Interviewer: The target is a PIN domain-containing protein from Pseudomonadota: MIGVDTNILLRLWLDDDPAQGRRIDALLAEHGGAPGSLLVTDVVLAEAVWTLRSAFSQDKAAQLSAVRSLLDEAAFAFEDREAIGRAVAMFESASCGFSDCLVVAKHAHQGCDFTATFDRAMRKLPGVRVL

The starting binder is a nanobody, numbered sequentially along its chain: QVKLEESGGGLVQAGGSLRLSCAASGRTSTIVRMGWFRQTPGKERELVAAINVLGDTTHYADSVKGRFTISRDNAKSTVYLQMNSLKPEDTAVYYCAARTMLTRKNYWGPGTQVTVSS

Here is the predicted structure of the unmutated complex.
Amino acid sequence: MIGVDTNILLRLWLDDDPAQGRRIDALLAEHGGAPGSLLVTDVVLAEAVWTLRSAFSQDKAAQLSAVRSLLDEAAFAFEDREAIGRAVAMFESASCGFSDCLVVAKHAHQGCDFTATFDRAMRKLPGVRVL
Amino acid sequence: QVKLEESGGGLVQAGGSLRLSCAASGRTSTIVRMGWFRQTPGKERELVAAINVLGDTTHYADSVKGRFTISRDNAKSTVYLQMNSLKPEDTAVYYCAARTMLTRKNYWGPGTQVTVSS
């Protein structure tokens, strides 16, 4: 098992750098063949999706597609796959970002009564109290 | 486990136009790039055009720049090649290709013949 960072995910999703792509191909030939061999932590996922929006101008549909592509590849492992699935479902209709949805999903998975926030864009998410 | 199916090939006069379509099915959520290659008898497949799924970044062979346009329909997992100002040298079998995130190899369609008569 190896971990992948935000930049590895961006190159895999965007396929926009032939030289880095070839280096990733070599890595995957050595390490990326087995189910669960590539770990994506929540920190990396949140940063990567935010970067798609902020640096690459990808809209919500594209951000959802990118997360789903990871969930559909057997080689990826996650800290909490169920929380990611819940975050995807929330994000489909949310006015806030994917990272906010993931935060709320993770808090609910940990048994929190609610998520407290100052961000009014989160007010419609399940289990959120805006202060 | 991606399957590709081309349509839209045929016979056309020089200077004419054709639109190729390629529909992807199966695990299409894992596709990161789609494109078109072409092959004439006795020669290797050559890239014609490609489009990346995220960002819609396009690439064209020099021989087709300004005449061909690749586009994509996200909702249908379909890629198109609009071929304008066709020349006899564009005659070839056109293959749809897709590359997935981790297998890093092309899936291929069965191909569609394009014939440009003078």
């Amino acid at each position: 098992m190896i971990g992948v960072d935000t930049n590895i995910l961006l190159r895999l999703w965007l396929d926009d750098d032939p030289a880095q792509g070839r280096r990733i191909d070599a890595l995957l030939a050595e390490h990326g063949g087995a189910p669960g061999s590539l770990l994506v932590t929540d920190v990396v996922l949140a940063e990567a999706v935010w970067t798609l929006r902020s640096a690459f101008s990808q809209d919500k549909a594209a951000q959802l597609s990118a997360v789903r592509s990871l969930l559909d590849e057997a080689a990826f492992a996650f800290e909490d796959r169920e929380a990611i699935g819940r975050a995807v479902a929330m994000f489909e209709s949310a006015s806030c970002g994917f990272s906010d949805c993931l935060v709320v999903a993770k808090h609910a998975h940990q048994g929190c009564d609610f998520t407290a926030t100052f961000d009014r864009a989160m007010r419609k998410l399940p289990g959120v109290r805006v202060l | 486990q991606v399957k590709l199916e081309e349509s839209g090939g045929g016979l056309v006069q020089a200077g004419g136009s054709l639109r190729l379509s390629c529909a992807a099915s199966g695990r299409t959520s894992t596709i990161v790039r789609m494109g078109w290659f072409r092959q004439t008898p006795g020669k290797e497949r050559e890239l014609v055009a490609a489009i990346n799924v995220l960002g819609d970044t396009t690439h064209y062979a020099d021989s087709v720049k300004g005449r061909f346009t690749i586009s994509r329909d996200n909702a249908k997992s379909t890629v198109y090649l609009q071929m304008n100002s066709l020349k006899p040298e564009d005659t070839a079998v056109y293959y749809c290709a897709a590359r997935t995130m981790l297998t890093r190899k092309n899936y291929w369609g069965p191909g569609t013949q394009v014939t440009v008569s003078s």

Designer: Every structure and binding effect here, however plausible, is computed rather than measured.

Interviewer: Binder G55 hydrogen-bonds through its backbone to target Q58. Does G55->S weaken or strengthen the grip?

Designer: It strengthens the predicted grip, and this mutant becomes the reference. Serine only grazes target L14 and Q58, so the benefit may come from its neighbours. Binder N52 gains a hydrogen bond to the target's W13 backbone, S29 settles against target D72, and L54 trades target L14 for A66.

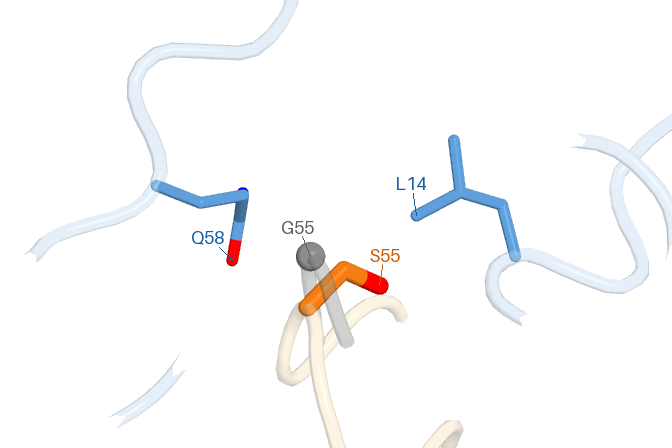
G55->S near target L14 and Q58, with the old side chain gray, the new one orange and target residues blue. Here and below, any dashes link polar atoms that lie close in one sampled model; the description keeps to bonds found in a majority of the models.

Interviewer: Binder T30 rests against target D72 and E73. Tighter or looser after T30->K?

Designer: Looser, as modelled. Lysine forms a salt bridge with target E73 but leaves D72, and the charge pair may not repay the lost packing.

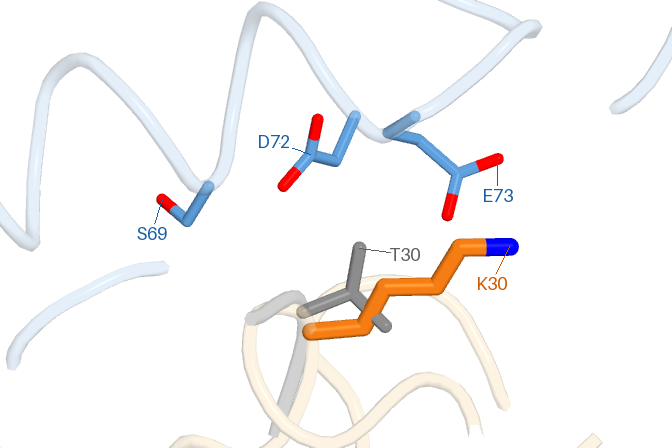
T30->K near target S69, D72 and E73.

Interviewer: Binder M101 contacts target L12, W13, S69, L70 and F76. Does M101->I gain or lose affinity?

Designer: It gains predicted affinity and is kept. Isoleucine meets target L12, W13 and E73. Being less flexible, it may cost less to hold in this largely hydrophobic patch.

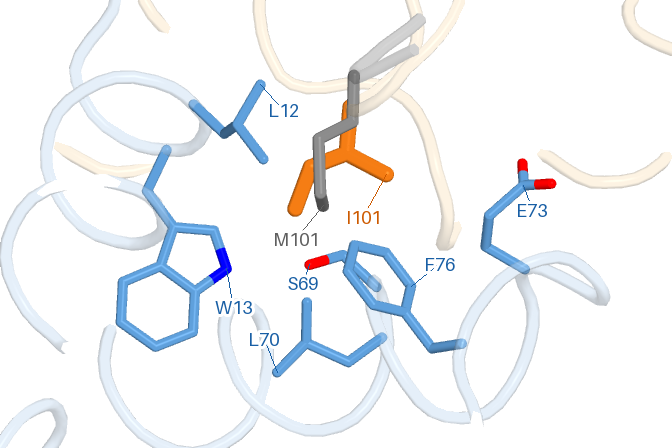
M101->I near target L12, W13, E73 and F76.

Interviewer: Binder V32 just brushes target L12 and W13. Is binding diminished by V32->F?

Designer: Yes, greatly, in the prediction. Phenylalanine lies against target D15, and binder T30 loses target E73. The bulky ring probably disturbs its loop's fit.

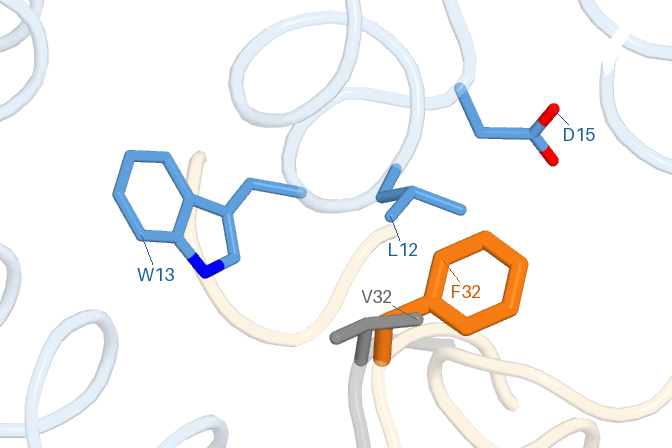
V32->F near target L12, W13 and D15.

Interviewer: Binder R27 hydrogen-bonds to the target's D72 backbone, L102 contacts target L12, L28, L38, E73 and F76, and R104 forms salt bridges with target D15 and D25. Do R27->L, L102->V and R104->W together weaken or strengthen the grip?

Designer: They weaken the computed grip. Leucine hardly reaches target D72, valine meets target E73, A75 and F76, and tryptophan lies on target D25, L28 and A29. Losing the salt bridges is a plausible cause, but no mutation is isolated.

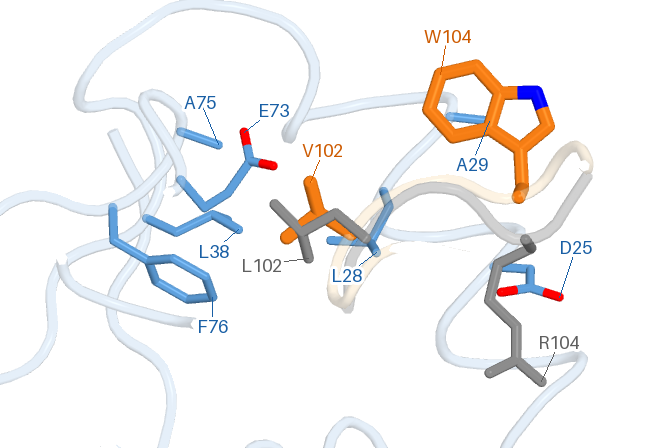
L102->V and R104->W near target D25, L28, E73 and F76.

Interviewer: Binder N52 hydrogen-bonds to the target backbone at W13 and L14. Tighter or looser after N52->K?

Designer: Looser, by prediction. Lysine bonds to the target's D15 backbone instead, and binder L54 loses target A66. It seems too long to reproduce asparagine's bonds.

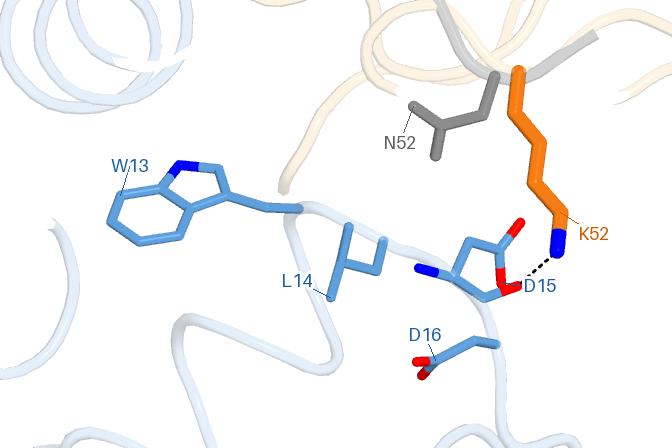
N52->K near target W13, L14, D15 and D16.

Interviewer: Does N52->Y, replacing the same backbone-binding asparagine, gain or lose affinity?

Designer: It loses a great deal of predicted affinity. Tyrosine leans on target D15 without those hydrogen bonds, and binder L54 again loses target A66. Both replacements suggest that a short polar side chain fits here.

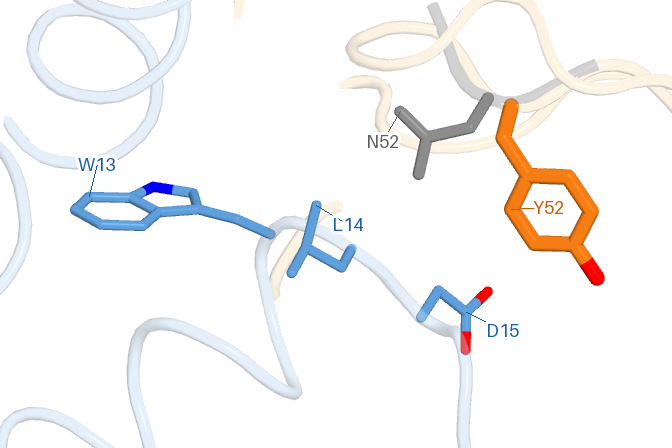
N52->Y near target W13, L14 and D15.

Interviewer: Binder I101 sits against target L12, W13 and E73. Does I101->R diminish binding?

Designer: Yes, predicted binding falls sharply. The mutant cannot be placed reliably, so its contacts are unknown. Burying a charge beside those hydrophobic residues is probably costly.

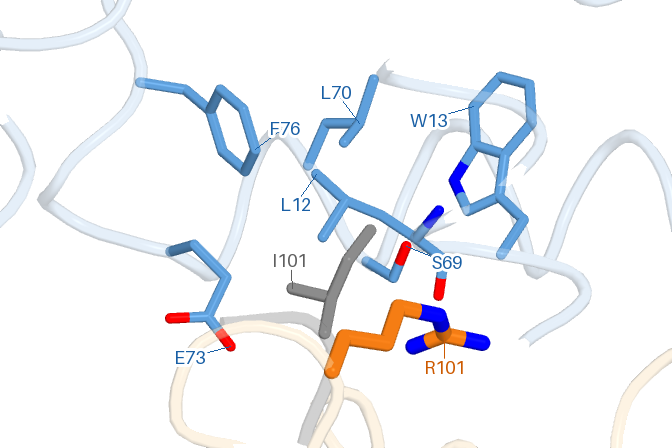
I101->R near target L12, W13, E73 and F76.

Interviewer: Binder S29 touches and hydrogen-bonds to target D72, while S55 skims target L14 and Q58. Do S29->N and S55->T weaken or strengthen the grip?

Designer: Neither; the modelled grip is essentially unchanged, so the reference stays. Asparagine keeps the bond and adds target R68, while threonine rests on target Q58. The extra contact brings no evident net benefit.

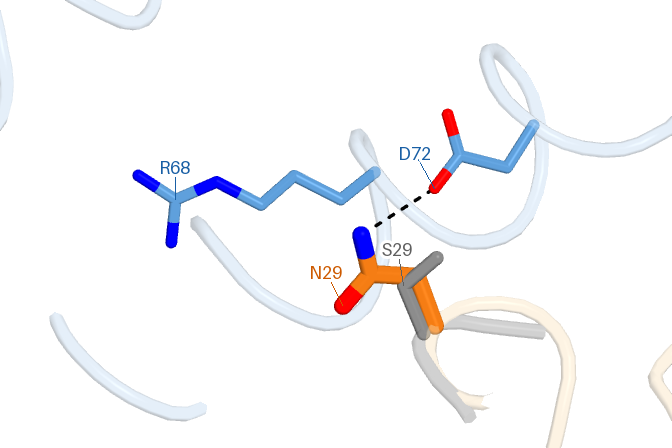
S29->N near target R68 and D72.

Interviewer: Back to binder T30, against target D72 and E73. Tighter or looser after T30->V?

Designer: Neither, really, as computed, and threonine stays. Valine keeps both contacts, suggesting that shape matters more here than the hydroxyl.

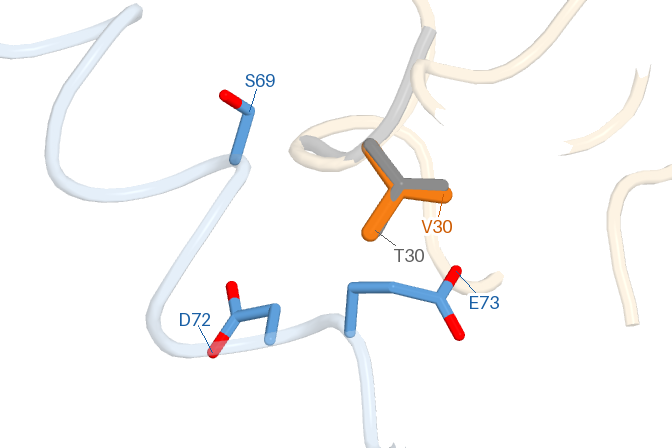
T30->V near target S69, D72 and E73.

Interviewer: Binder V32 has only that light contact with target L12 and W13. Does V32->T gain or lose affinity?

Designer: Neither; predicted affinity is conserved, and valine stays. Threonine touches them just as lightly. Given the phenylalanine result, size appears more important than polarity.

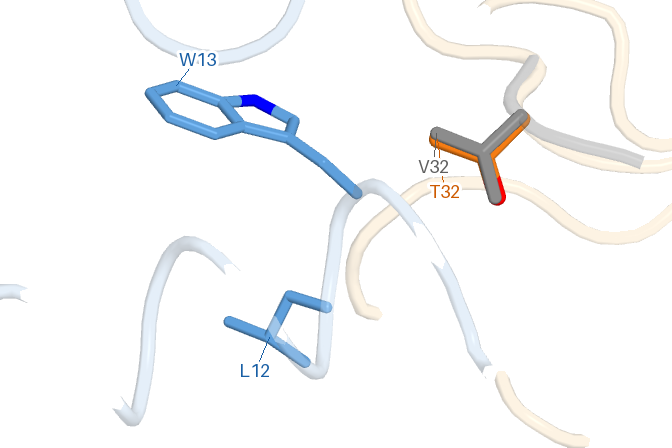
V32->T near target L12 and W13.

Interviewer: Binder I101 and L102 together cover target L12, W13, L28, L38, E73 and F76. Is binding diminished with I101->Q and L102->F?

Designer: Yes, it is expected to drop steeply, and no dependable bound arrangement emerges. Polarity at binder position 101, bulk at 102, or both could be responsible.

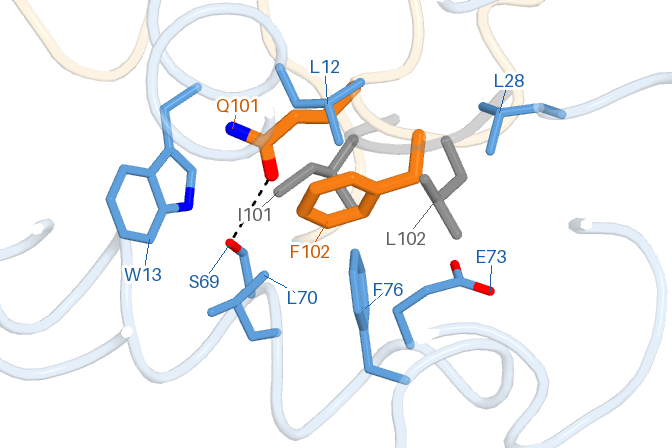
I101->Q and L102->F near target L12, W13, L28 and F76.

Interviewer: Binder L54 contacts target W13, A62 and A66, R99 forms a salt bridge with target D15, and L102 touches target L12, L28, L38, E73 and F76. Do L54->I, R99->H and L102->M weaken or strengthen the grip?

Designer: They strengthen the predicted grip, and all enter the reference. Isoleucine keeps the same partners, histidine hydrogen-bonds to target D15, and methionine exchanges target L12 for A75. Binder R104 also gains target G21. The overall fit may be better, but no single mutation can take the credit.

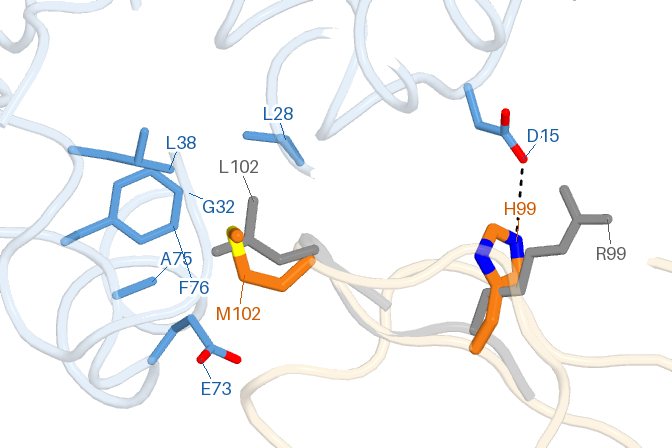
R99->H and L102->M near target D15, L28, A75 and F76.

Interviewer: Binder S55 grazes target L14 and Q58, and I101 now contacts target L12, W13, S69, L70 and E73. Binder R104 pairs with target D15 and D25 and touches G21. Tighter or looser after S55->H, I101->F and R104->Y?

Designer: Far looser, by prediction, with no trustworthy placement to give contacts. Crowding by the rings or loss of arginine's charge could contribute, but these cannot be separated.

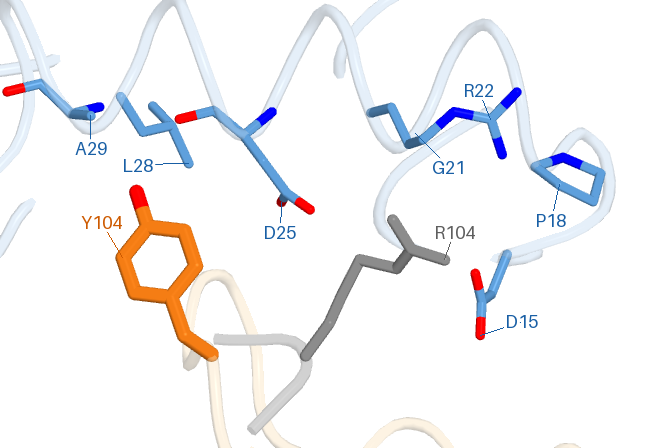
R104->Y, overlaid on the reference's pose, near target D15, G21 and D25.

Interviewer: Binder R27 bonds to the target's D72 backbone, and M102 contacts target L28, L38, E73, A75 and F76. Does the mutant with R27->N and M102->I gain or lose affinity?

Designer: It gains computed affinity and becomes the reference. Asparagine preserves the hydrogen bond, and isoleucine retains target L28, E73 and F76. Binder I101 loses target L70 and R104 loses target G21, so the contacts don't explain the gain, and either mutation could supply it.

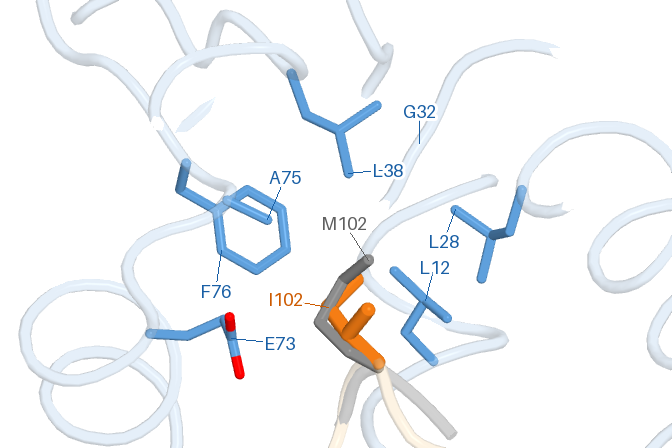
M102->I near target L28, L38, E73 and F76.

Interviewer: With binder I102 against target L28, E73 and F76, does I102->F diminish binding?

Designer: Yes, modelled binding is diminished. The ring adds target G32, L38 and A75 but loses F76, while binder I101 regains target L70. An aromatic ring may fit less well despite its wider reach.

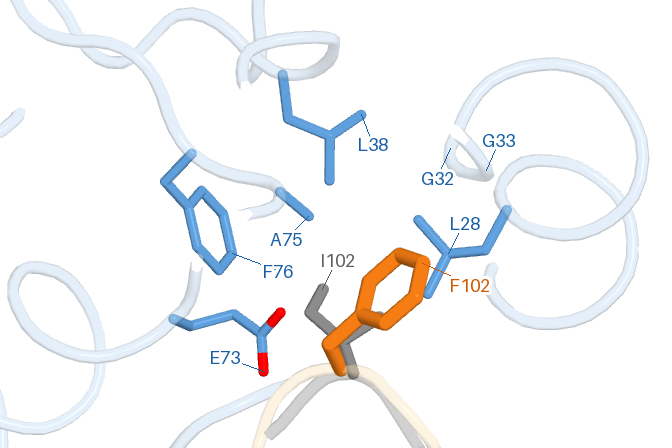
I102->F near target L28, G32, L38, A75 and F76.

Interviewer: Binder N27 hydrogen-bonds to the target's D72 backbone. Does N27->V weaken or strengthen the grip?

Designer: Neither; the predicted grip is about the same, and asparagine stays. Valine scarcely meets target D72, binder R33 loses its packing against target D15, and I54 loses target A62. That hydrogen bond therefore looks dispensable.

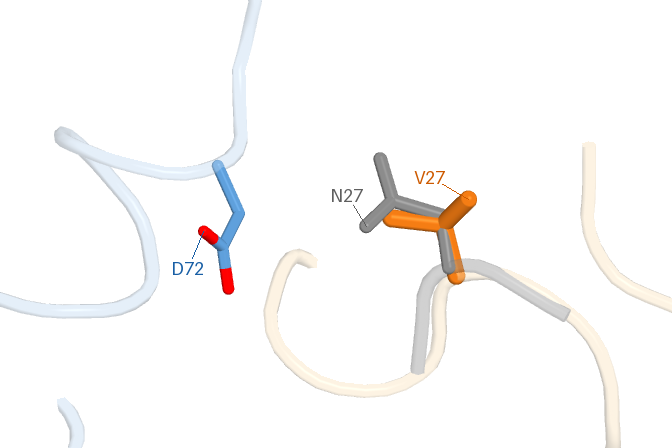
N27->V near target D72.

Interviewer: Which design comes out best overall?

Designer: The one carrying R27->N, L54->I, G55->S, R99->H, M101->I and L102->I, predicted to bind far better than the start: QVKLEESGGGLVQAGGSLRLSCAASGNTSTIVRMGWFRQTPGKERELVAAINVISDTTHYADSVKGRFTISRDNAKSTVYLQMNSLKPEDTAVYYCAAHTIITRKNYWGPGTQVTVSS

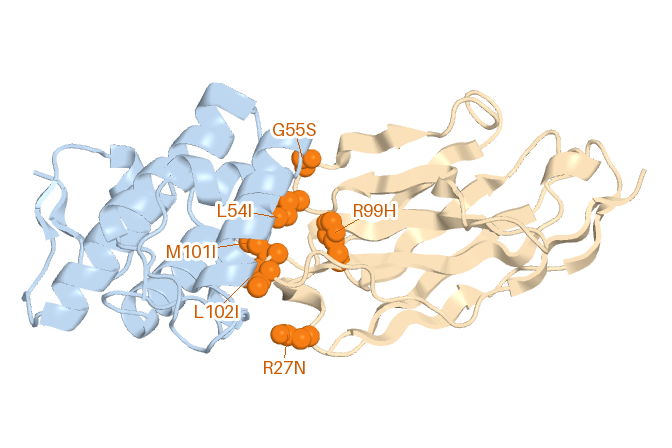
The final complex, with the target pale blue, the binder pale orange and side chains that differ from the start as orange spheres.

Interviewer: What does this target want from a binder?

Designer: The predictions favor aliphatic packing surrounded by polar contacts. In the confidently modelled final interface, binder I101 and I102 cover the target patch around L12, W13, L28 and F76, while binder I54 meets target W13, A62 and A66.

Around these, binder N52 bonds to the target backbone at W13 and L14, and serine is preferred to glycine at binder position 55. Binder R33, H99 and R104 engage target D15, with R104 also pairing with target D25. Binder S29 bonds to target D72, threonine or valine serves at binder positions 30 and 32, and position 27 appears tolerant.

In the binder, the predictions disfavor aromatic rings at 32, 52 and 102, lysine at 30 or 52, and arginine at 101. They also lean toward keeping R104, although its replacements appear only alongside other mutations.